The target was a MarR family transcriptional regulator from Chloroflexota: MAQDSIAKTDTQDHIRMWRSFLETHSTVVKYLERRMQEQHSLPLAWWDVLQQLADDPEGRLRMGDLADSVLLTRSGITRLVDRMIVAGLVAREPCPGDRRGYYAVITQLGRDTIEKVGPDHSKDAWEIFLGHITEEEADVLGKVFNRVLTASR

The starting binder was an antibody Fv with one heavy and one light variable domain: VH: QVQLVQSGAEVKKPGSSVKVSCKASGGTPGIYVLNWVRQAPGQGLEWMGGILNLLGRANYAQKFQGRVTITADKSTSTAYMELSSLRSEDTAVYYCARETFYESEDQTLTMVWGQGTTVTVSS VL: QSVLTQPPSASGTPGQRVTISCSGSSSNIGISDVNWYQQLPGTAPKLLIYDDDERPSGVPDRFSGSKSGTSASLAISGLQSEDEADYYCAAGGDEPGTIVFGGGIKLTVL

Folding the sequences together gives this model.
């Protein structure tokens, strides 16, 4: 009787944790997107692209690699990048030996946008999420997420 | 939904400068470039440059680099194009055109044009 | 000068289908979206087609755009007398945040 109830409780606790993870992710992303829109009129997806390109040592990624690297971008990465190119934040360069392939390349305007927006975004990320997590909790979460991501390869 | 209204016609002498204004009304927050495009009599459209609202940073066509300055005043919702060292071939209608890349509810590209400003350069 | 090439004029009769061409290169049309603008006599240009083939609200579906490689086309079906205007293609230039226009084409409706 009690053993069966304990087993069901463990299952229910994992389900609650899973739902809390999903709700936390949705809540954090919505908050960050609203804040960035309010302060800078910049979509979070555009920020994500800029950060991925800037993280590359040469400031560039093939479109396929960019699509795999973005964390917060909805579908339609090619159309999104096309708009960023017209805005002057990204450039397109042909890939040597691949006439259908292109590099997306961050421009100086894109880097200046990161510099302008970055401090406010970091502050918001701290306020909504990072500031609520202890060092010990971050370590445990890091290990759990790393194990899950490794298993999904 | 955004409306662009430009300043009135101007007559200028060679060697002087002209500053054309473009005031926006309506519209919603978003990312846009306010472009300047000119059209000489009987000629086609020629892009001069544009200013991205996100950074207040202008970009210019190579032909006009060094002669054109594009600025914006967010407090008055007004953009400006100043063309210096005027020549007779600068006689044209000057348009502002706002190209919106992102609106919070819809990512549809839009392009809205002002009515045009005639600049005549003559002795 | 204009990197995008358009024929200087075209003509058609009411009800006809007319195709207006625009030729560019791999550094403009080949890697960027094409817009089309209609300019009626004595008026500012108006956006007719964006993103190669999309119509803004209020533009009739008899206007259509297409792109193949480094060339773009505007097709007008069911030609009407009010379609008599200048038509310009535009694309991104070889530097980010720049625009290049075609030379324009005067369409006459006979």
């Amino acid at each position: 009787m009690a053993q069966d109830s304990i087993a069901k409780t463990d299952t229910q606790d994992h389900i609650r944790m899973w739902r809390s993870f999903l709700e936390t992710h949705s809540t954090v992303v919505k908050y960050l997107e609203r804040r960035m829109q309010e302060q800078h009129s910049l979509p979070l997806a555009w920020w994500d692209v800029l950060q991925q390109l800037a993280d590359d040592p040469e400031g560039r990624l093939r479109m396929g690699d960019l699509a795999d690297s973005v964390l917060l971008t909805r579908s339609g990465i090619t159309r999104l990048v096309d708009r960023m190119i017209v805005a002057g934040l990204v450039a397109r360069e042909p890939c040597p030996g691949d006439r259908r392939g292109y590099y997306a390349v961050i421009t100086q305007l894109g880097r200046d946008t990161i510099e302008k927006v970055g401090p406010d975004h970091s502050k918001d990320a701290w306020e909504i999420f990072l500031g609520h997590i202890t060092e010990e909790e971050a370590d445990v979460l890091g290990k759990v997420f790393n194990r899950v991501l490794t298993a999904s390869r | 939904q955004v409306q662009l209204v430009q300043s009135g016609a101007e007559v200028k002498k060679p060697g002087s400068s002209v500053k054309v204004s473009c005031k926006a009304s309506g519209g919603t927050p978003g990312i846009y470039v306010l472009n300047w495009v000119r059209q000489a009599p009987g000629q086609g459209l020629e892009w001069m440059g544009g200013i991205l609202n996100l950074l207040g940073r202008a970009n210019y066509a190579q032909k006009f680099q060094g002669r054109v300055t594009i600025t914006a005043d967010k407090s008055t919702s007004t953009a400006y194009m100043e063309l210096s060292s005027l020549r007779s071939e600068d006689t044209a209608v000057y348009y502002c055109a706002r190209e919106t890349f992102y609106e919070s509810e819809d990512q549809t590209l839009t392009m809205v044009w002002g009515q045009g400003t005639t600049v005549t350069v003559s002795s | 000068q204009s990197v995008l090439t358009q024929p200087p004029s075209a003509s058609g009769t009411p009800g006809q289908r007319v195709t207006i061409s625009c030729s560019g290169s791999s550094s403009n049309i080949g890697i960027s979206d094409v817009n089309w603008y209609q300019q009626l006599p004595g008026t500012a240009p108006k956006l007719l087609i964006y993103d190669d083939d999309e119509r803004p609200s209020g533009v009739p579906d008899r206007f259509s755009g297409s792109k193949s490689g480094t060339s773009a086309s505007l097709a007008i079906s069911g030609l009407q007398s009010e379609d008599e205007a200048d038509y310009y293609c535009a694309a991104g230039g070889d530097e980010p945040g720049t625009i290049v226009f075609g030379g324009g084409i005067k369409l006459t409706v006979l």

The site was largely helical. It offered nonpolar surface at target Leu42, Pro43, Trp46, Val86, Ala87 and Leu109, along with charged side chains at target Arg79, Asp82, Arg83, Asp112 and Lys116. A strand carrying target Arg92 also took part. Residues are numbered sequentially along each chain, not by an antibody scheme.

At the start, heavy Ile31 and Phe101 both lay against target Trp46, CDR-H2 covered the region around target Leu109, and light Asp51 formed salt bridges with target Arg79 and Arg83. Each candidate was made from the best design so far, called the parent, and compared with it. All the structures, and every gain, loss or tie in binding, were computational estimates rather than measurements.

The first candidate carried heavy Q107V in CDR-H3, where the glutamine only grazed target Arg83. In the presence of this substitution, predicted binding appeared unaffected, and the parent was kept. The valine made a backbone hydrogen bond to target Arg83, and heavy Leu54 picked up a contact with target Thr113. A backbone bond needs no particular side chain, which may be why a small nonpolar residue could stand in for a polar one.

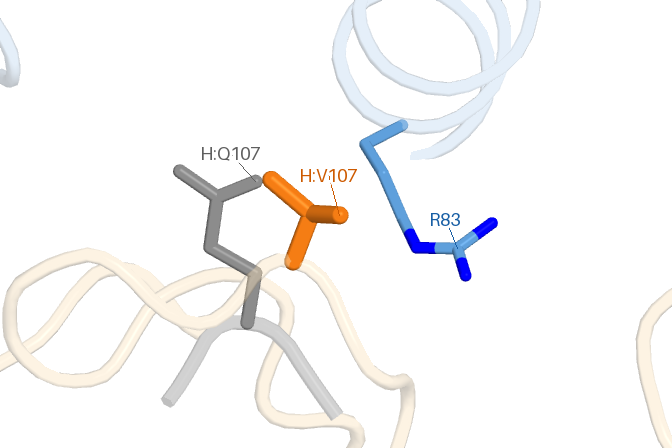
Heavy Q107V is shown beside target Arg83, with the old side chain in gray, the new one in orange and the target in blue. These views use one predicted model apiece and draw its polar contacts as dashes; the discussion ignores those that don't recur across predictions.

Light P96S replaced a CDR-L3 proline that rested against target Gly88, Ala91 and Thr107. With serine there, the modelled association seemed to hold, and the parent stayed. The serine hydrogen-bonded to the backbone of target Ile85 and Val90, so polar bonding probably made up for the lost packing.

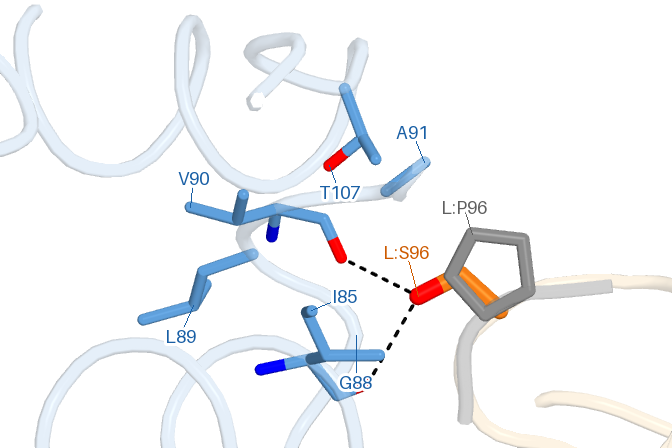
Light P96S is shown with target Ile85, Gly88, Val90, Ala91 and Thr107.

Light D33L changed a CDR-L1 aspartate that sat close to target Asp82. For this substitution, the model expected binding to rise, and the candidate became the parent. The leucine packed against target Asp82, while heavy Ile31 lost its contact with target Ser41. Neighbouring carboxylates repel each other and are costly to shield from water, so the gain probably came from removing a charge while still filling the space.

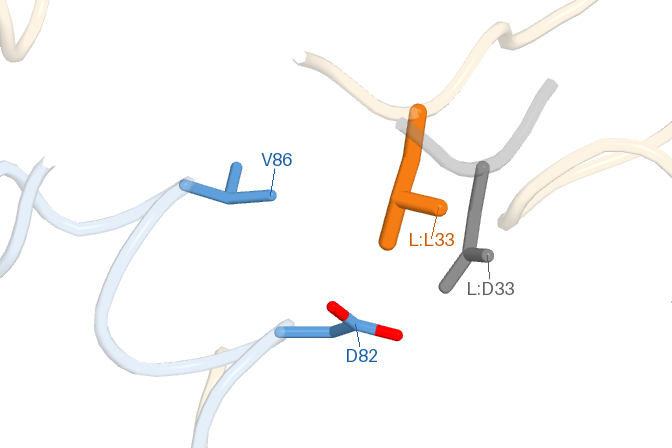
Light D33L is shown with target Asp82 and Val86.

The next candidate combined heavy P29K + L55F + Y102F. In the parent, heavy Pro29 in CDR-H1 brushed target Gln37, heavy Leu55 in CDR-H2 lay against target Leu109, Asp112 and Lys116, and heavy Tyr102 in CDR-H3 had no consistent partner. Versus the parent, the candidate was predicted to bind far worse, and it was dropped. It could not be placed reliably on the target, so there were no new contacts to read. A rigid ring may have fitted poorly at heavy position 55, but its effect could not be separated from the others.

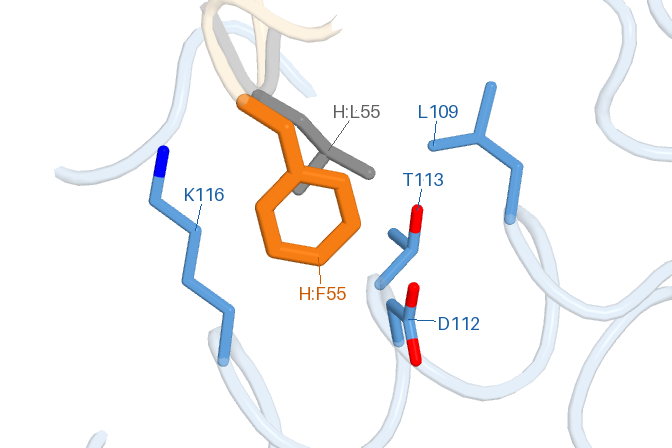
Heavy L55F is shown with target Leu109, Asp112, Thr113 and Lys116.

Heavy P29L + heavy R57N + light G30E again replaced the proline near target Gln37. Heavy Arg57 in CDR-H2 had leaned on target Leu109 and formed a salt bridge with target Asp112, while light Gly30 in CDR-L1 just reached target Tyr102. In the presence of these substitutions, predicted binding appeared greatly diminished, and the parent was retained. The bound arrangement was uncertain. Asparagine is short and neutral and cannot keep that salt bridge, which is one plausible contributor to the loss.

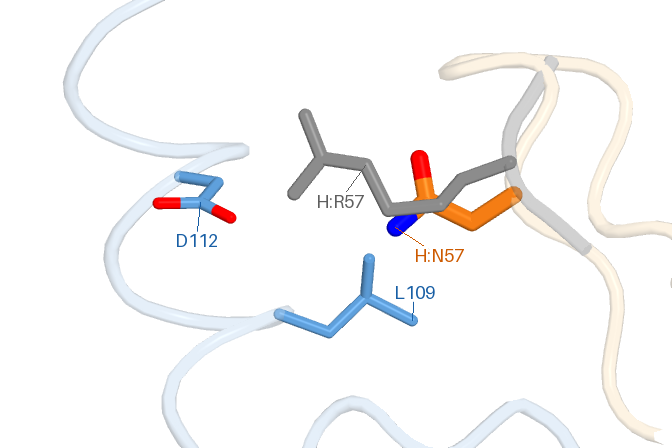
Heavy R57N is shown with target Leu109 and Asp112.

Heavy L55Y + light L33Y + light P96D altered the heavy leucine beside target Leu109, Asp112 and Lys116, the light leucine on target Asp82, and the light proline against target Gly88, Ala91 and Thr107. With this set, the computed association seemed to deteriorate sharply, and it was not carried forward. No dependable structure of the complex emerged. Putting bulky rings and a charge where compact nonpolar residues had packed could have disturbed several patches together.

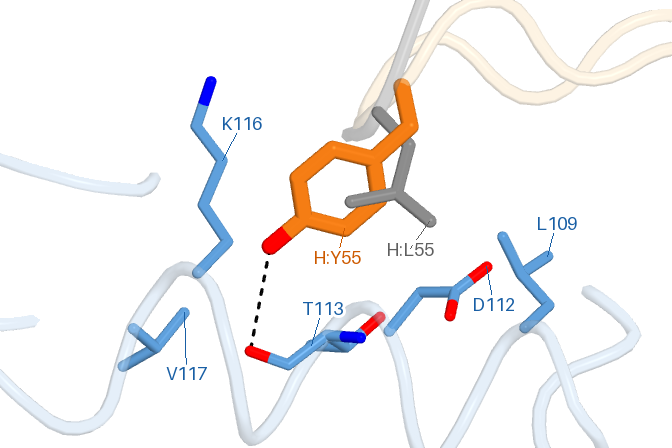
Heavy L55Y is shown with target Leu109, Asp112, Thr113, Lys116 and Val117.

Another candidate carried heavy F101Y + heavy L109Y + light N28D. In CDR-H3, heavy Phe101 had nestled among target Trp46, Arg83, Val86 and Ala87, and heavy Leu109 had touched target Arg83. Light Asn28 in CDR-L1 made no lasting contact. For this combination, the model expected binding to fall steeply, so the parent stood. The candidate's position on the target was unresolved. Burying a hydroxyl in a mostly nonpolar patch, or crowding target Arg83, might have been costly, but neither was tested alone.

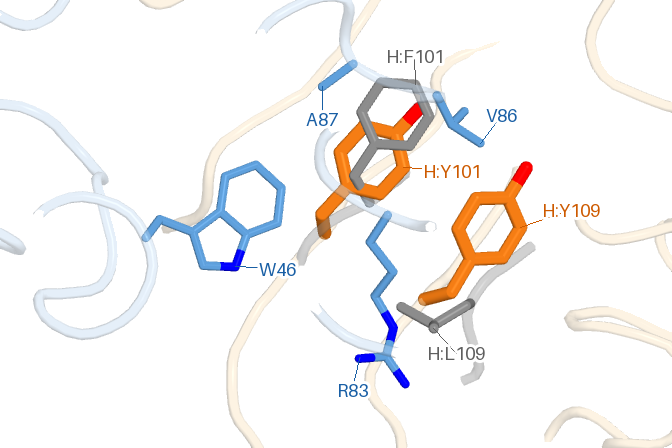
Heavy F101Y + L109Y is shown with target Trp46, Arg83, Val86 and Ala87.

Heavy L54I + F101Y + Y102L gave the same phenylalanine substitution different companions. Heavy Leu54 in CDR-H2 had contacted target His40, Leu42 and Thr113, with a backbone hydrogen bond to target Lys116, whereas heavy Tyr102 had no stable contact. Versus the parent, this candidate was predicted to bind worse and was set aside. Its modelled complex was again too uncertain to interpret. Both candidates containing heavy F101Y had lost ground, which cast suspicion on the added hydroxyl without establishing it as the cause.

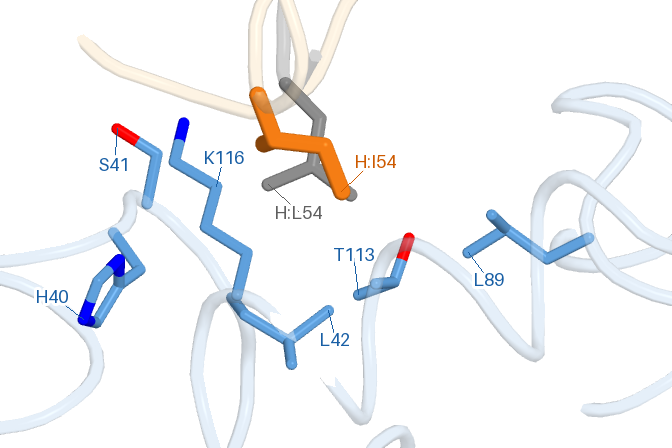
Heavy L54I is shown with target His40, Ser41, Leu42, Thr113 and Lys116.

Heavy E99M changed a glutamate at the base of CDR-H3 that made only glancing contact with target Val86. In the presence of methionine, predicted binding appeared enhanced, and this became the parent, now carrying light D33L + heavy E99M. The methionine's contact with target Val86 was just as marginal, although light Asp51 gained packing against target Arg79. The contacts did not readily explain the gain. An uncharged residue may simply have been easier to accommodate beside nonpolar surface.

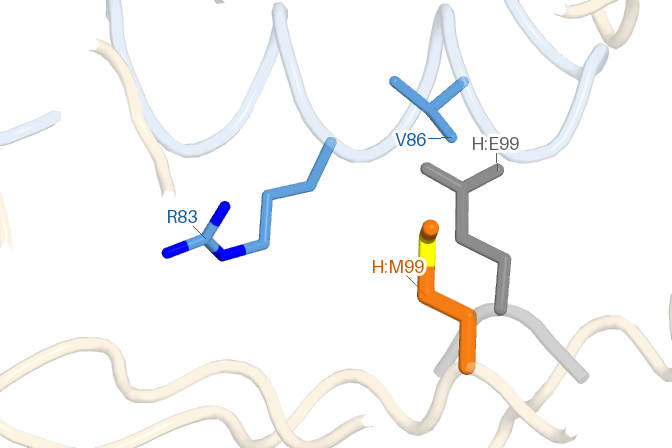
Heavy E99M is shown with target Arg83 and Val86.

Heavy F101I replaced the ring that, in this parent, lay against target Trp46, Arg83 and Val86. With isoleucine, the modelled association seemed to hold, and the parent was unchanged. The isoleucine kept those contacts, reached target Ala87 and made a backbone hydrogen bond to target Arg83. Heavy Tyr102 also met target Pro43, but heavy Leu54 lost target His40 and Thr113, and heavy Leu55 lost target Asp112. The gains and losses may have cancelled, and the patch apparently did not require an aromatic ring.

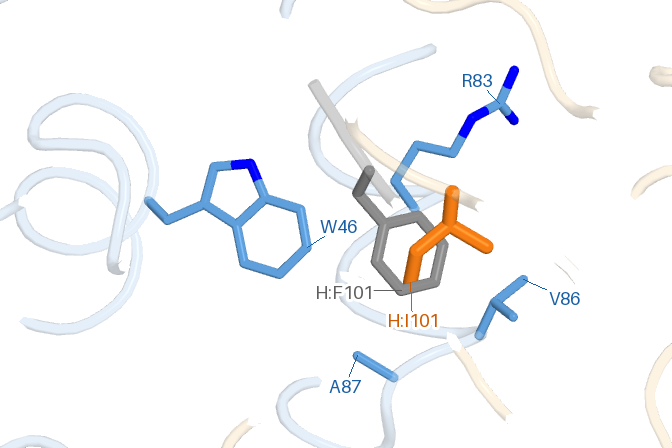
Heavy F101I is shown with target Trp46, Arg83, Val86 and Ala87.

Heavy L54W + R57N + Q107R changed the leucine against target His40, Leu42 and Thr113 and the arginine paired with target Asp112. It also replaced heavy Gln107, which by now lay along target Arg79 and hydrogen-bonded to target Gly76 and Arg83. For these substitutions, the model expected binding to fall, and they were discarded. Heavy Trp54 only skimmed target Lys116, and heavy Asn57 scarcely reached target Leu109, with the salt bridge gone. Heavy Arg107 kept the hydrogen bonds but not the packing on target Arg79, which also lost packing from light Asp51 and a salt bridge from light Glu54. A loosened CDR-H2 and an extra positive charge beside the target's arginines could both have contributed.

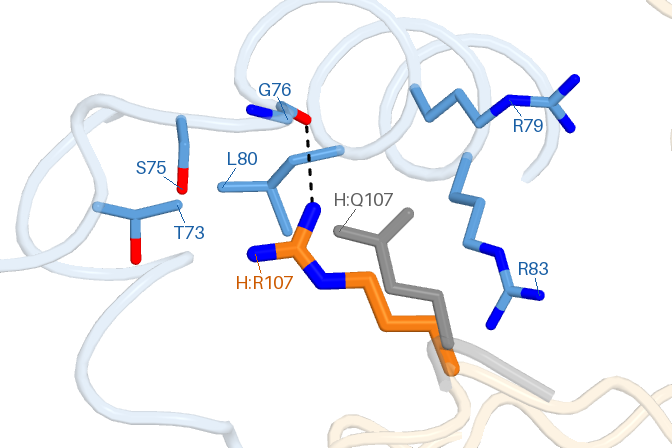
Heavy Q107R is shown with target Gly76, Arg79, Leu80 and Arg83.

Heavy F101E returned to the phenylalanine on target Trp46, Arg83 and Val86. Versus the parent, the candidate was predicted to bind far worse and was rejected. The glutamate found no stable partner, even with target Arg83 nearby. Heavy Val33 gained a contact with target Ala87, but heavy Leu55 lost target Thr113, heavy Glu103 lost target Pro43, and heavy Gln107 lost its backbone bond to target Arg83. Since isoleucine had been tolerated, the likely requirement was a nonpolar side chain, with a carboxylate too costly to bury.

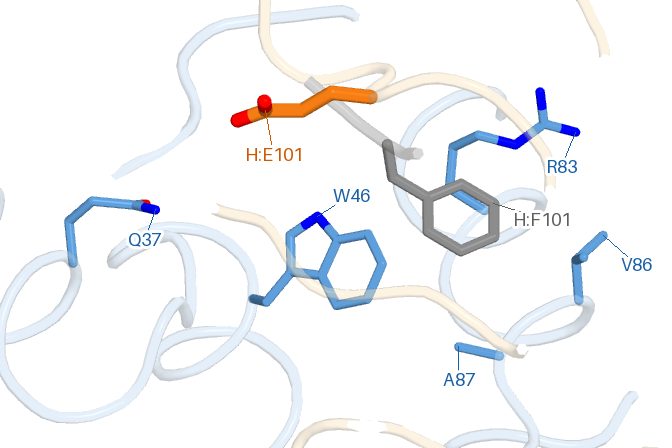
Heavy F101E is shown with target Gln37, Trp46, Arg83, Val86 and Ala87.

Heavy T108S removed a methyl group from a CDR-H3 residue at the fringe of target Arg83. In its presence, predicted binding appeared unchanged, and the parent remained. The serine was equally peripheral, though heavy Gln107 gained a contact with target Leu80. The methyl group probably contributed little.

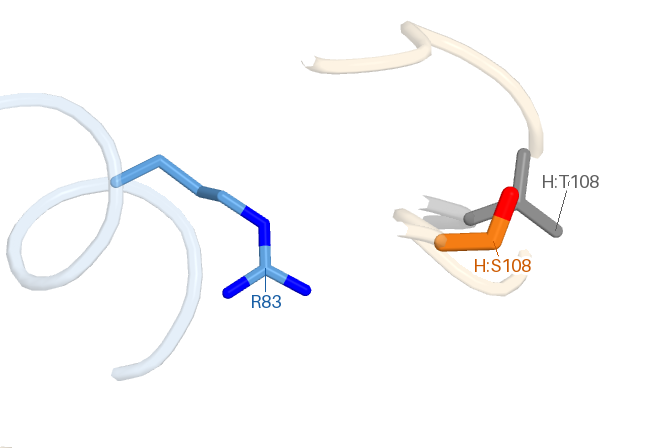
Heavy T108S is shown with target Arg83.

Heavy F101I + heavy Q107V + light S32L revisited the phenylalanine on target Trp46, Arg83 and Val86 and the glutamine at target Gly76, Arg79 and Arg83. Light Ser32 in CDR-L1 had only brushed target Arg92. With all three substitutions, the computed association seemed to improve, and the candidate became the parent.

Heavy Ile101 packed against target Arg83, Val86 and Ala87, heavy Val107 lay against target Arg79 and Arg83, and both made backbone hydrogen bonds to target Arg83. Light Leu32 settled on target Arg92. In CDR-H2, heavy Leu52 gained target Ala87, and heavy Leu54 exchanged target His40, Thr113 and Lys116 for target Ser41 and Trp46. Arginine has a hydrocarbon stem and a flat face, which may explain why aliphatic residues suited this surface. Each heavy substitution had been neutral alone, Q107V on an earlier parent, but light S32L was never isolated. The gain could therefore have come from that leucine or from the combination.

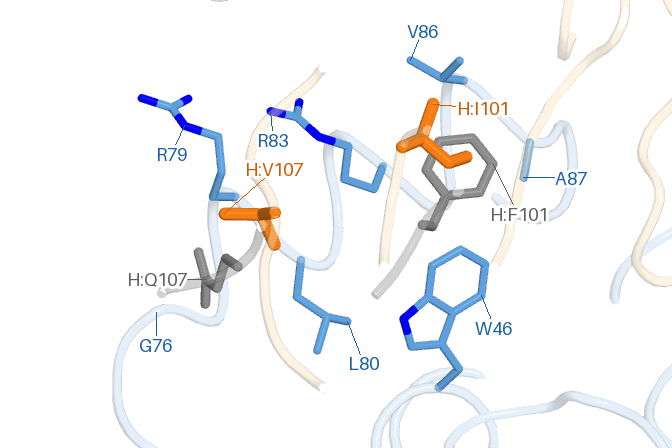
Heavy F101I + Q107V is shown with target Trp46, Gly76, Arg79, Arg83, Val86 and Ala87.

Heavy N59T changed a CDR-H2 asparagine that had no persistent contact with the target. For this substitution, the model expected binding to hold, and the parent was kept. The threonine did not engage the target either, consistent with a position that added little to the interface.

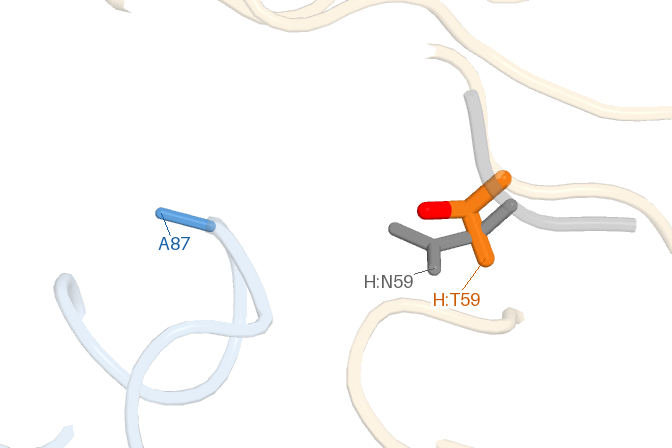
Heavy N59T is shown with target Ala87.

The best design overall carried heavy E99M + F101I + Q107V and light S32L + D33L. It was predicted to bind far better than the start, and its interface was modelled with confidence.

Its sequence was: VH: QVQLVQSGAEVKKPGSSVKVSCKASGGTPGIYVLNWVRQAPGQGLEWMGGILNLLGRANYAQKFQGRVTITADKSTSTAYMELSSLRSEDTAVYYCARMTIYESEDVTLTMVWGQGTTVTVSS VL: QSVLTQPPSASGTPGQRVTISCSGSSSNIGILLVNWYQQLPGTAPKLLIYDDDERPSGVPDRFSGSKSGTSASLAISGLQSEDEADYYCAAGGDEPGTIVFGGGIKLTVL

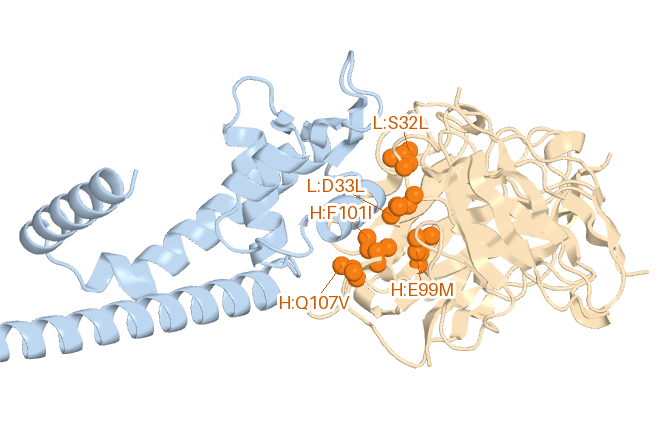
The whole final complex is shown with the target in pale blue, the binder in pale orange and the side chains that differ from the start as orange spheres.

Taken together, the predictions favored aliphatic side chains along the target helix running from Arg79 to Ala87. Heavy Ile101, Val107 and Leu109 gathered around target Arg83, light Leu33 covered target Arg79 and Asp82, and methionine was preferred to glutamate at heavy position 99. Heavy position 101 accepted either phenylalanine or isoleucine. Around this core, heavy Ile31, Leu54 and Tyr102 met the target Trp46 patch, heavy Leu55 lay on target Leu109 and Thr113, and light Ile31 and Leu32 held target Arg92. The best design also kept its complementary charges, with light Asp51 facing target Arg79 and Arg83, and heavy Arg57 facing target Asp112.

The predictions argued most directly against an acidic residue at light position 33 or heavy positions 99 and 101. Another like-charge pairing, heavy Glu105 near target Glu33, remained untested. Aromatic replacements for the interface leucines, tyrosine at heavy position 101 and removal of heavy Arg57 also looked worth avoiding, though they were seen only in combinations. What the predictions favored for this target was medium-sized nonpolar residues against both its hydrophobic patches and its arginines, with charge placed where an opposite charge could meet it.